Q: A tyrosine on one helix of the target, an FeS-binding protein from unclassified Nitrospirota, sits against the first helix of an 83-residue minibinder.

The target sequence is MRRKVYLTFPRHLIQKSLIYQVGHQFEVVTNIRCASVTEDLGLVGLEFEGEPSEIKAALNFLEAEGVKVEPVVMDVVE

The starting binder is SPELAIDVIRYYLKYFEKNARKKLEKLIKEAEKNPAALEEIAEALEEIARNGGKLIIDPNMSPEEIYQLLKFIAIQVRGLVNQ

Predicted starting complex, target first:
């Protein structure tokens, strides 16, 4: 399964290796698709590849660390 | 920790084109012998970002998007070195 999310890092969390930790603690492959770094925030488009349960566990870990997780949603239904 | 910083840089190597990857691998080997060389890696990432370095992540990435990704990585590396 492939799933893309937007991650918002408060500035102090950018300095941690949270994406690295996800790739090593869970059976997932991570691919950064975009990044935008300001003085206050880091926004990262991250694609996961793995089992749905592993991806969910990885996202829960990131939220527990204080990362805002937003799913990539297609607003058009046709 | 220096060991963690090296592992993190290795985790991101997949994004770099062949020449930049070879340069980074040489710096990593030096940093394994001398952790002070990790600052040189962080500086190299920032310099690549300033001078329009090449990555292989996404062929549609603009130079600005590449700069932002390298900046994100460099901040992460600097944080690990200073802790």
């Amino acid at each position: 399964m492939r799933r893309k999310v937007y991650l918002t890092f408060p500035r102090h969390l950018i300095q941690k290796s949270l994406i690295y930790q996800v790739g090593h603690q869970f059976e997932v492959v991570t691919n950064i698709r975009c990044a935008s770094v300001t003085e206050d925030l880091g926004l990262v488009g991250l694609e996961f590849e793995g089992e749905p349960s592993e991806i969910k566990a990885a996202l829960n870990f990131l939220e527990a660390e204080g990362v805002k997780v937003e799913p990539v949603v297609m607003d058009v239904v046709e | 920790s220096p060991e963690l910083a090296i592992d993190v840089i290795r985790y991101y190597l997949k994004y770099f084109e062949k020449n930049a990857r070879k340069k980074l691998e040489k710096l990593i080997k030096e940093a394994e012998k001398n952790p002070a060389a990790l600052e040189e890696i962080a500086e190299a990432l920032e310099e690549i970002a300033r001078n329009g370095g090449k990555l292989i992540i996404d062929p549609n990435m603009s130079p600005e998007e590449i700069y932002q990704l390298l900046k994100f990585i460099a901040i992460q590396v600097r944080g690990l070195v200073n802790q």

How do they meet?

A: The binder's helix 1 covers that tyrosine, Tyr20, and hydrogen-bonds to the target strand carrying Thr30 and Ile32. Helix 4 lies across target residues including Ile14, Ile19 and Val37. All structures here are computed models, and every outcome is a prediction from them, not a measurement. Each variant is compared with the template, the best design so far.

Q: What does E65Q do in helix 4?

A: Predicted binding is unchanged, so the starting design remains the template. The binder's Glu65 has no stable contact, and the neutral glutamine only grazes the target's Arg33 and Cys34.

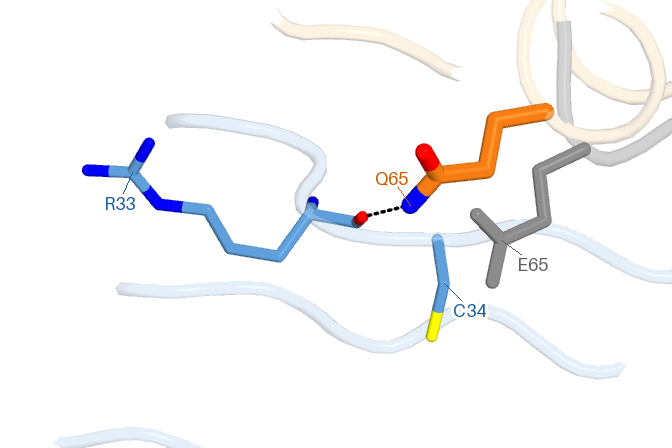
E65Q near target Arg33 and Cys34, with the old side chain gray, the new one orange and target residues blue. The close-ups each come from a single predicted structure, whose polar contacts are dashed; the text follows the consensus of the predictions, so the two can differ.

Q: And Y11F/E65Q?

A: Predicted binding improves, and this becomes the template. In helix 1, Tyr11 touches the target's Ile19, Tyr20, Gly23 and His24 and hydrogen-bonds to Thr30; phenylalanine keeps only Ile19 and Tyr20. Gln65 skims target Cys34, and binder Gln76 gains a hydrogen bond to the target's Lys16 backbone. Since E65Q alone is neutral, Y11F is the likely cause. Perhaps this greasy spot favors a ring with no hydroxyl to bury.

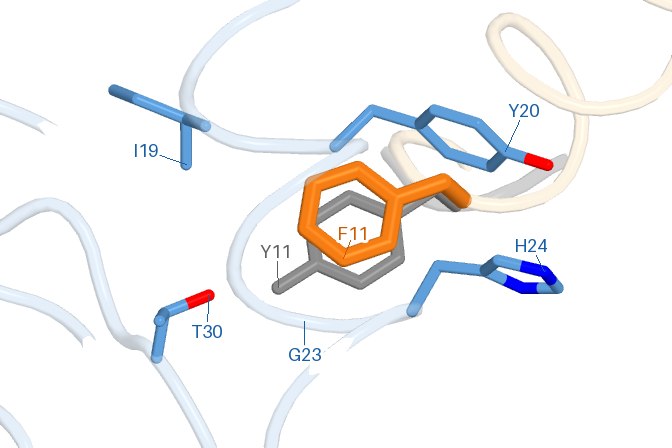
Y11F with target Ile19, Tyr20, Gly23, His24 and Thr30.

Q: What about L70I in helix 4?

A: It makes no difference to predicted binding and is not kept. Neither isomer engages the target. Binder Val8 gains target Ser17, while Gln76 loses its new hydrogen bond.

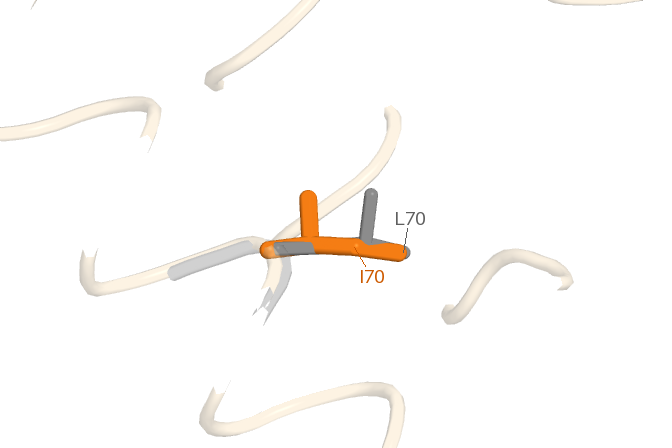
L70I, with no target residue close enough to draw.

Q: How does M61I fare in the loop before helix 4?

A: Predicted binding is reduced. Met61 rests against the target's Arg33, which isoleucine hardly reaches, so a long, flexible side chain seems the better fit. Binder Gln65 gains contacts with target Cys34 and Ala35, but Gln76 leaves target Lys16.

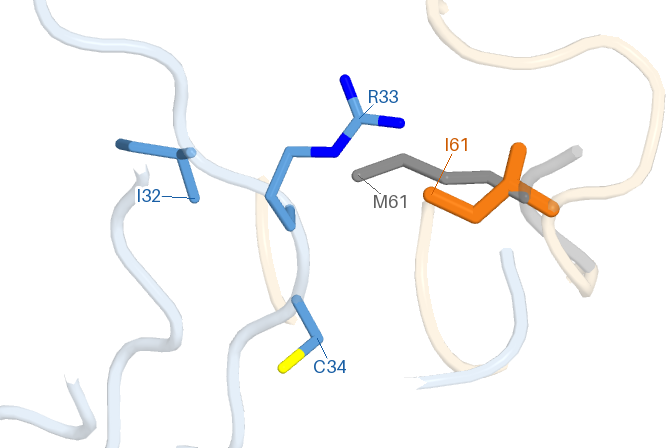
M61I beside target Ile32, Arg33 and Cys34.

Q: What happens with Y15T/D58S?

A: Predicted binding falls sharply, and the complex cannot be modelled reliably. In the template, Tyr15 of helix 1 lies against the target's Ile32 and hydrogen-bonds to its backbone, while the loop's Asp58 forms a salt bridge with target Arg33. Threonine is probably too short and serine has no charge, but their effects cannot be separated.

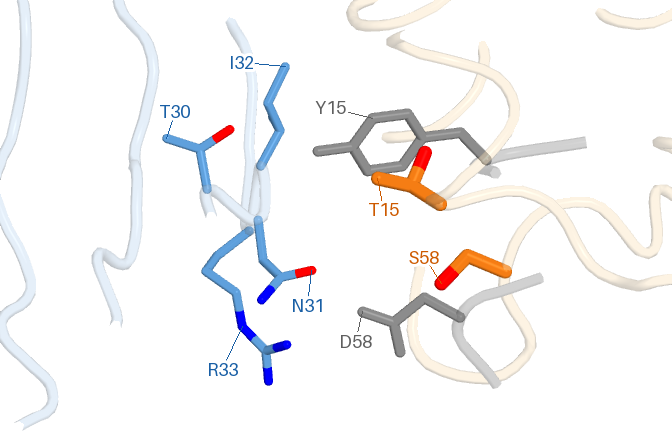
Y15T/D58S with target Thr30, Asn31, Ile32 and Arg33.

Q: And F72V in helix 4?

A: The result is a large reduction in predicted binding. Phe72 nestles among the target's Phe9, Ile19, Ile32, Val37 and Val44, whereas valine just brushes Ile14, Ala35 and Val37. It is hydrophobic too, but apparently too small to fill this pocket.

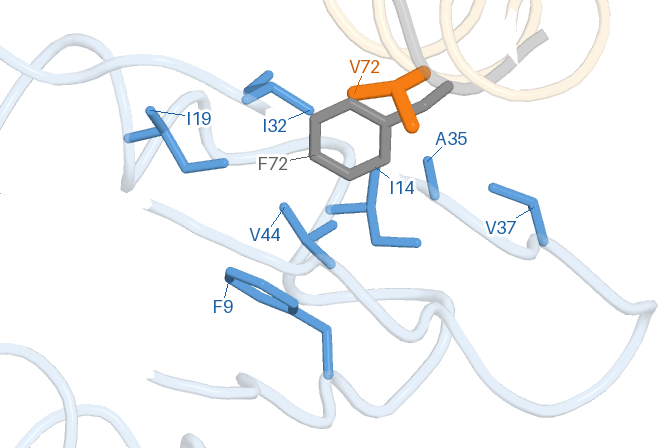
F72V among target Phe9, Ile14, Ile19, Ile32, Ala35, Val37 and Val44.

Q: What does Q68Y do, a turn earlier?

A: It reduces predicted binding. Gln68 touches the target's Ala35 and Ser36 and hydrogen-bonds to the Val37 backbone. Tyrosine touches all of them but lacks that bond, and binder Lys71 loses its own hydrogen bond and packing with Val37. This stretch of backbone seems to prefer polar partners to extra bulk.

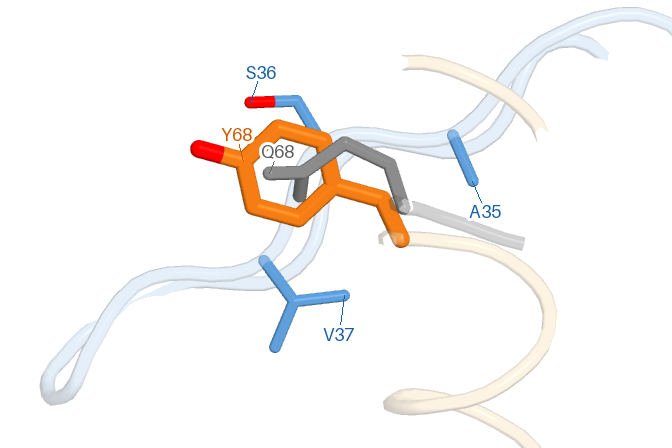
Q68Y against target Ala35, Ser36 and Val37.

Q: How about V8F in helix 1?

A: Predicted binding drops steeply. Val8 contacts the target's Tyr20, and phenylalanine reaches Ser17 as well. Binder Asp7 gains hydrogen bonds to target Tyr20 and His24, but in helix 4, Phe72 loses target Ile32 and Gln76 loses Ser17. The ring may wedge that helix out of position.

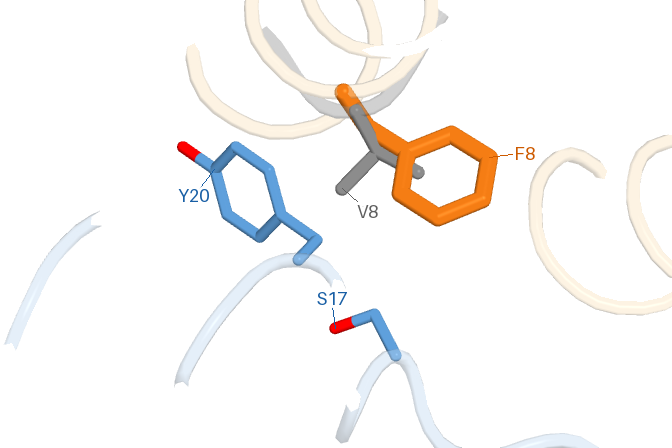
V8F beside target Ser17 and Tyr20.

Q: What comes of G79A in helix 4?

A: Predicted binding is improved, and the template takes on Ala79. Glycine scarcely meets the target's Gln15; alanine sits against it, and binder Ile75 and Gln76 join in, though Gln76 loses its bond to target Lys16. The methyl group plausibly fills a small gap, and alanine also favors a helix more than glycine does.

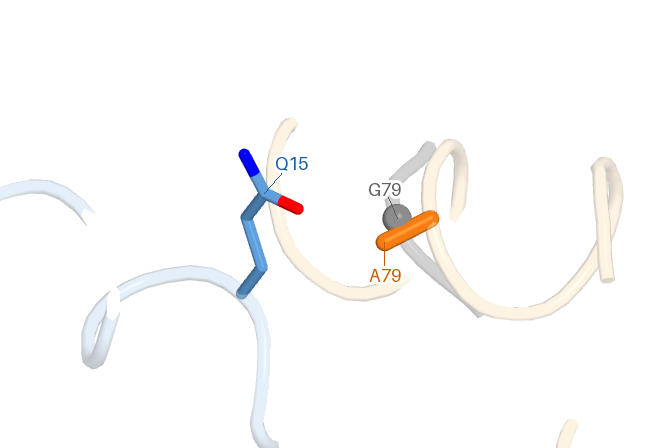
G79A next to target Gln15.

Q: And L4Y/V8A in helix 1?

A: The pair lowers predicted binding. Both positions still touch the target's Tyr20, but alanine lacks valine's contact with Ser17 in this template. Binder Lys14 gains a hydrogen bond to target Asn31, while Phe72 loses target Phe9 and Gln68 loses Ala35. Either mutation could be responsible.

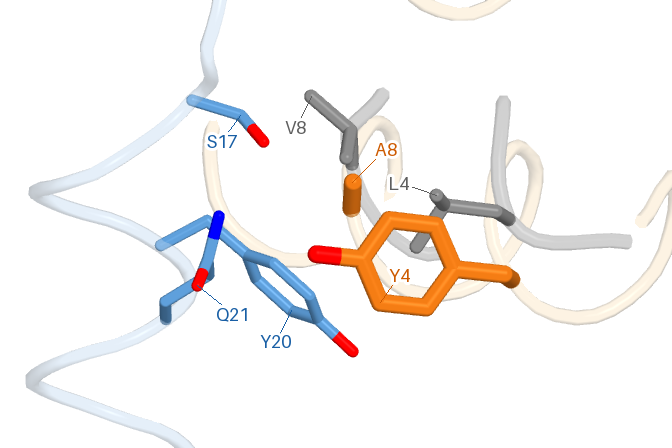
L4Y/V8A with target Ser17, Tyr20 and Gln21.

Q: What does L80M do near the end of helix 4?

A: Predicted binding holds level, and the template stays. Leu80 has no lasting contact, whereas methionine reaches the target's Ser17. Binder Gln76 gains a hydrogen bond to the target's Ile14 backbone, but contacts with target Gln15 and Ile32 are lost, so the changes may cancel.

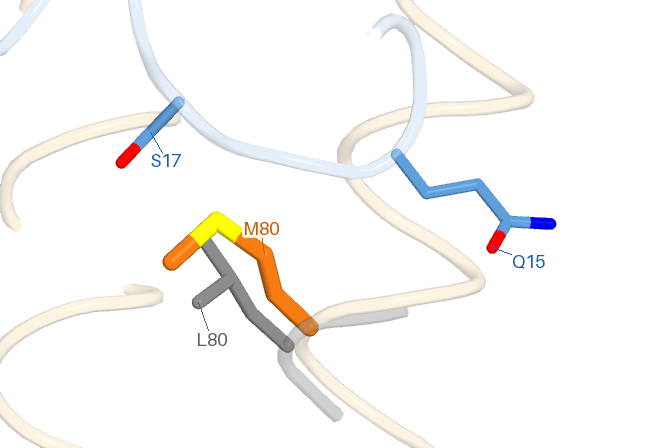
L80M near target Gln15 and Ser17.

Q: How does Y12I/F72G fare?

A: Predicted binding is greatly reduced, with no trustworthy placement of the binder. Tyr12 in helix 1 only skims the target's Ile19 and Ile32, while Phe72 fills the pocket. Given F72V, removing the ring could well be enough, though Y12I may contribute.

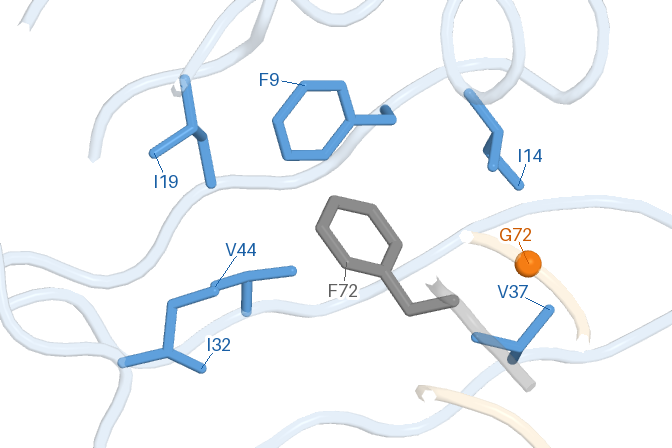
F72G, laid onto the earlier design's pose, with target Phe9, Ile14, Ile19, Ile32, Val37 and Val44.

Q: What about I75R in helix 4?

A: Here predicted binding is reduced. Ile75 lies against the target's Ile14 and Gln15. Arginine keeps Ile14 and hydrogen-bonds to the Thr38 backbone, but gives up Gln15, and binder Lys71 slips off target Val37. A compact hydrophobic residue seems better suited to the pocket's rim.

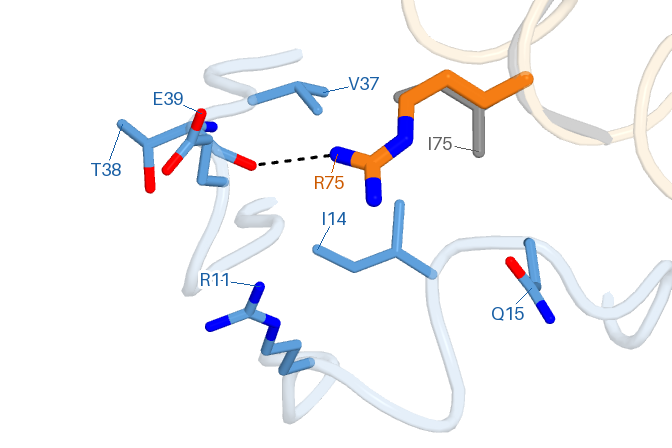
I75R with target Arg11, Ile14, Gln15, Val37, Thr38 and Glu39.

Q: And I9M in helix 1?

A: It improves predicted binding, so Met9 joins the template. The contacts do not explain this: neither side chain engages the target, and binder Gln68 and Gln76 even lose target Ala35 and Gln15, respectively. An effect within the binder's own fold is possible.

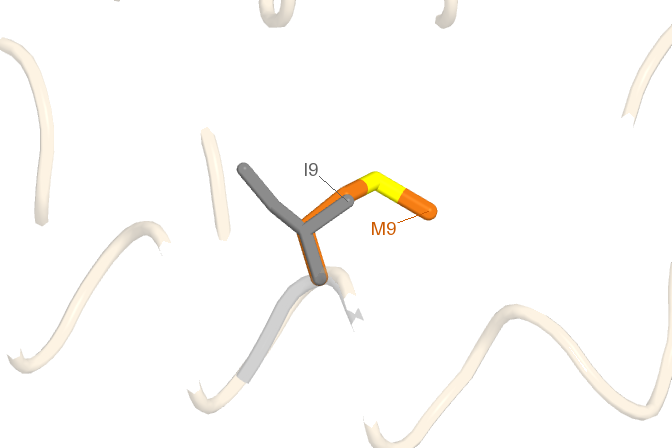
I9M, with no target residue near enough to show.

Q: What happens with Y15K?

A: A large reduction in predicted binding follows. Lysine hydrogen-bonds to the target's Thr30 backbone, giving up tyrosine's bond and packing with Ile32. Binder Lys14 loses its own bond to Thr30, and although binder Tyr12 moves onto target Ile32, Phe72 leaves it. Tyr15 appears to matter for offering a ring and a hydroxyl together, which neither lysine nor threonine does.

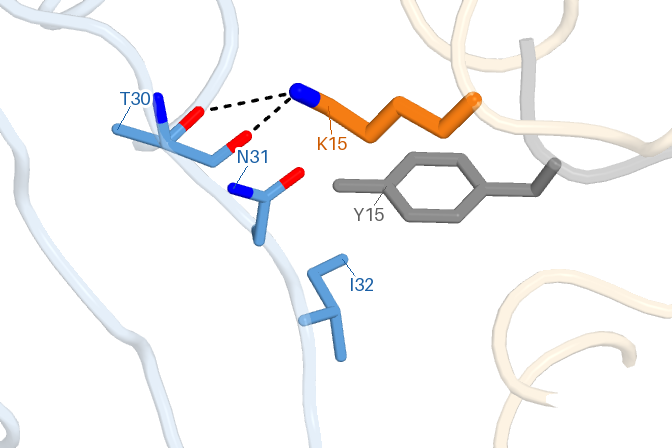
Y15K beside target Thr30, Asn31 and Ile32.

Q: What does V8F do on this template?

A: Predicted binding is reduced, though less steeply than before. Both side chains touch the target's Ser17 and Tyr20. Binder Asp7 again gains its hydrogen bonds, but Leu4 loses target Tyr20 and Phe72 again loses Ile32. Crowding is a plausible cause in both cases.

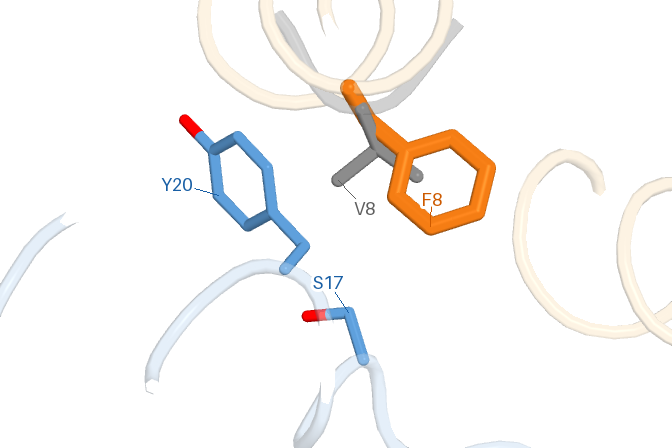
V8F with target Ser17 and Tyr20.

Q: Which design is best overall?

A: The template carrying I9M/Y11F/E65Q/G79A. Its predicted binding is greatly improved over the start, and its interface is modelled with confidence.

Its sequence is SPELAIDVMRFYLKYFEKNARKKLEKLIKEAEKNPAALEEIAEALEEIARNGGKLIIDPNMSPEQIYQLLKFIAIQVRALVNQ

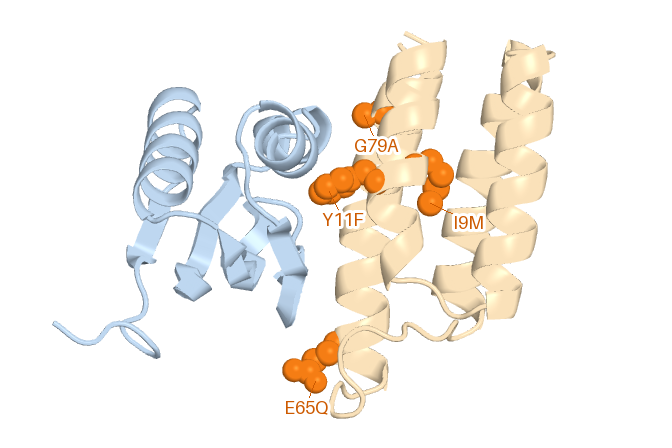
The final complex, with the target pale blue, the binder pale orange and side chains that differ from the start as orange spheres.

Q: What does this target want from a binder?

A: The predictions favor two aromatic anchors: the binder's Phe72 in the pocket formed by target Phe9, Ile14, Ile19, Ile32, Val37 and Val44, and its Tyr15 lying on target Ile32 and bonding to that backbone.

Around the target's Tyr20, they favor phenylalanine over tyrosine at binder position 11 and a modest valine at 8, alongside Leu4. The target's Val37 backbone suits polar partners, the binder's Gln68 and Lys71. The binder's flexible Met61 suits target Arg33, and its nonpolar Ile75 and Ala79 suit target Ile14 and Gln15. Methionine is also favored at binder position 9, away from the interface.

They disfavor replacing either anchor with a smaller or non-aromatic residue, and placing phenylalanine at 8, isoleucine at 61, tyrosine at 68 or arginine at 75. A new hydrogen bond is no guarantee of better predicted binding, particularly when it comes at the cost of existing packing.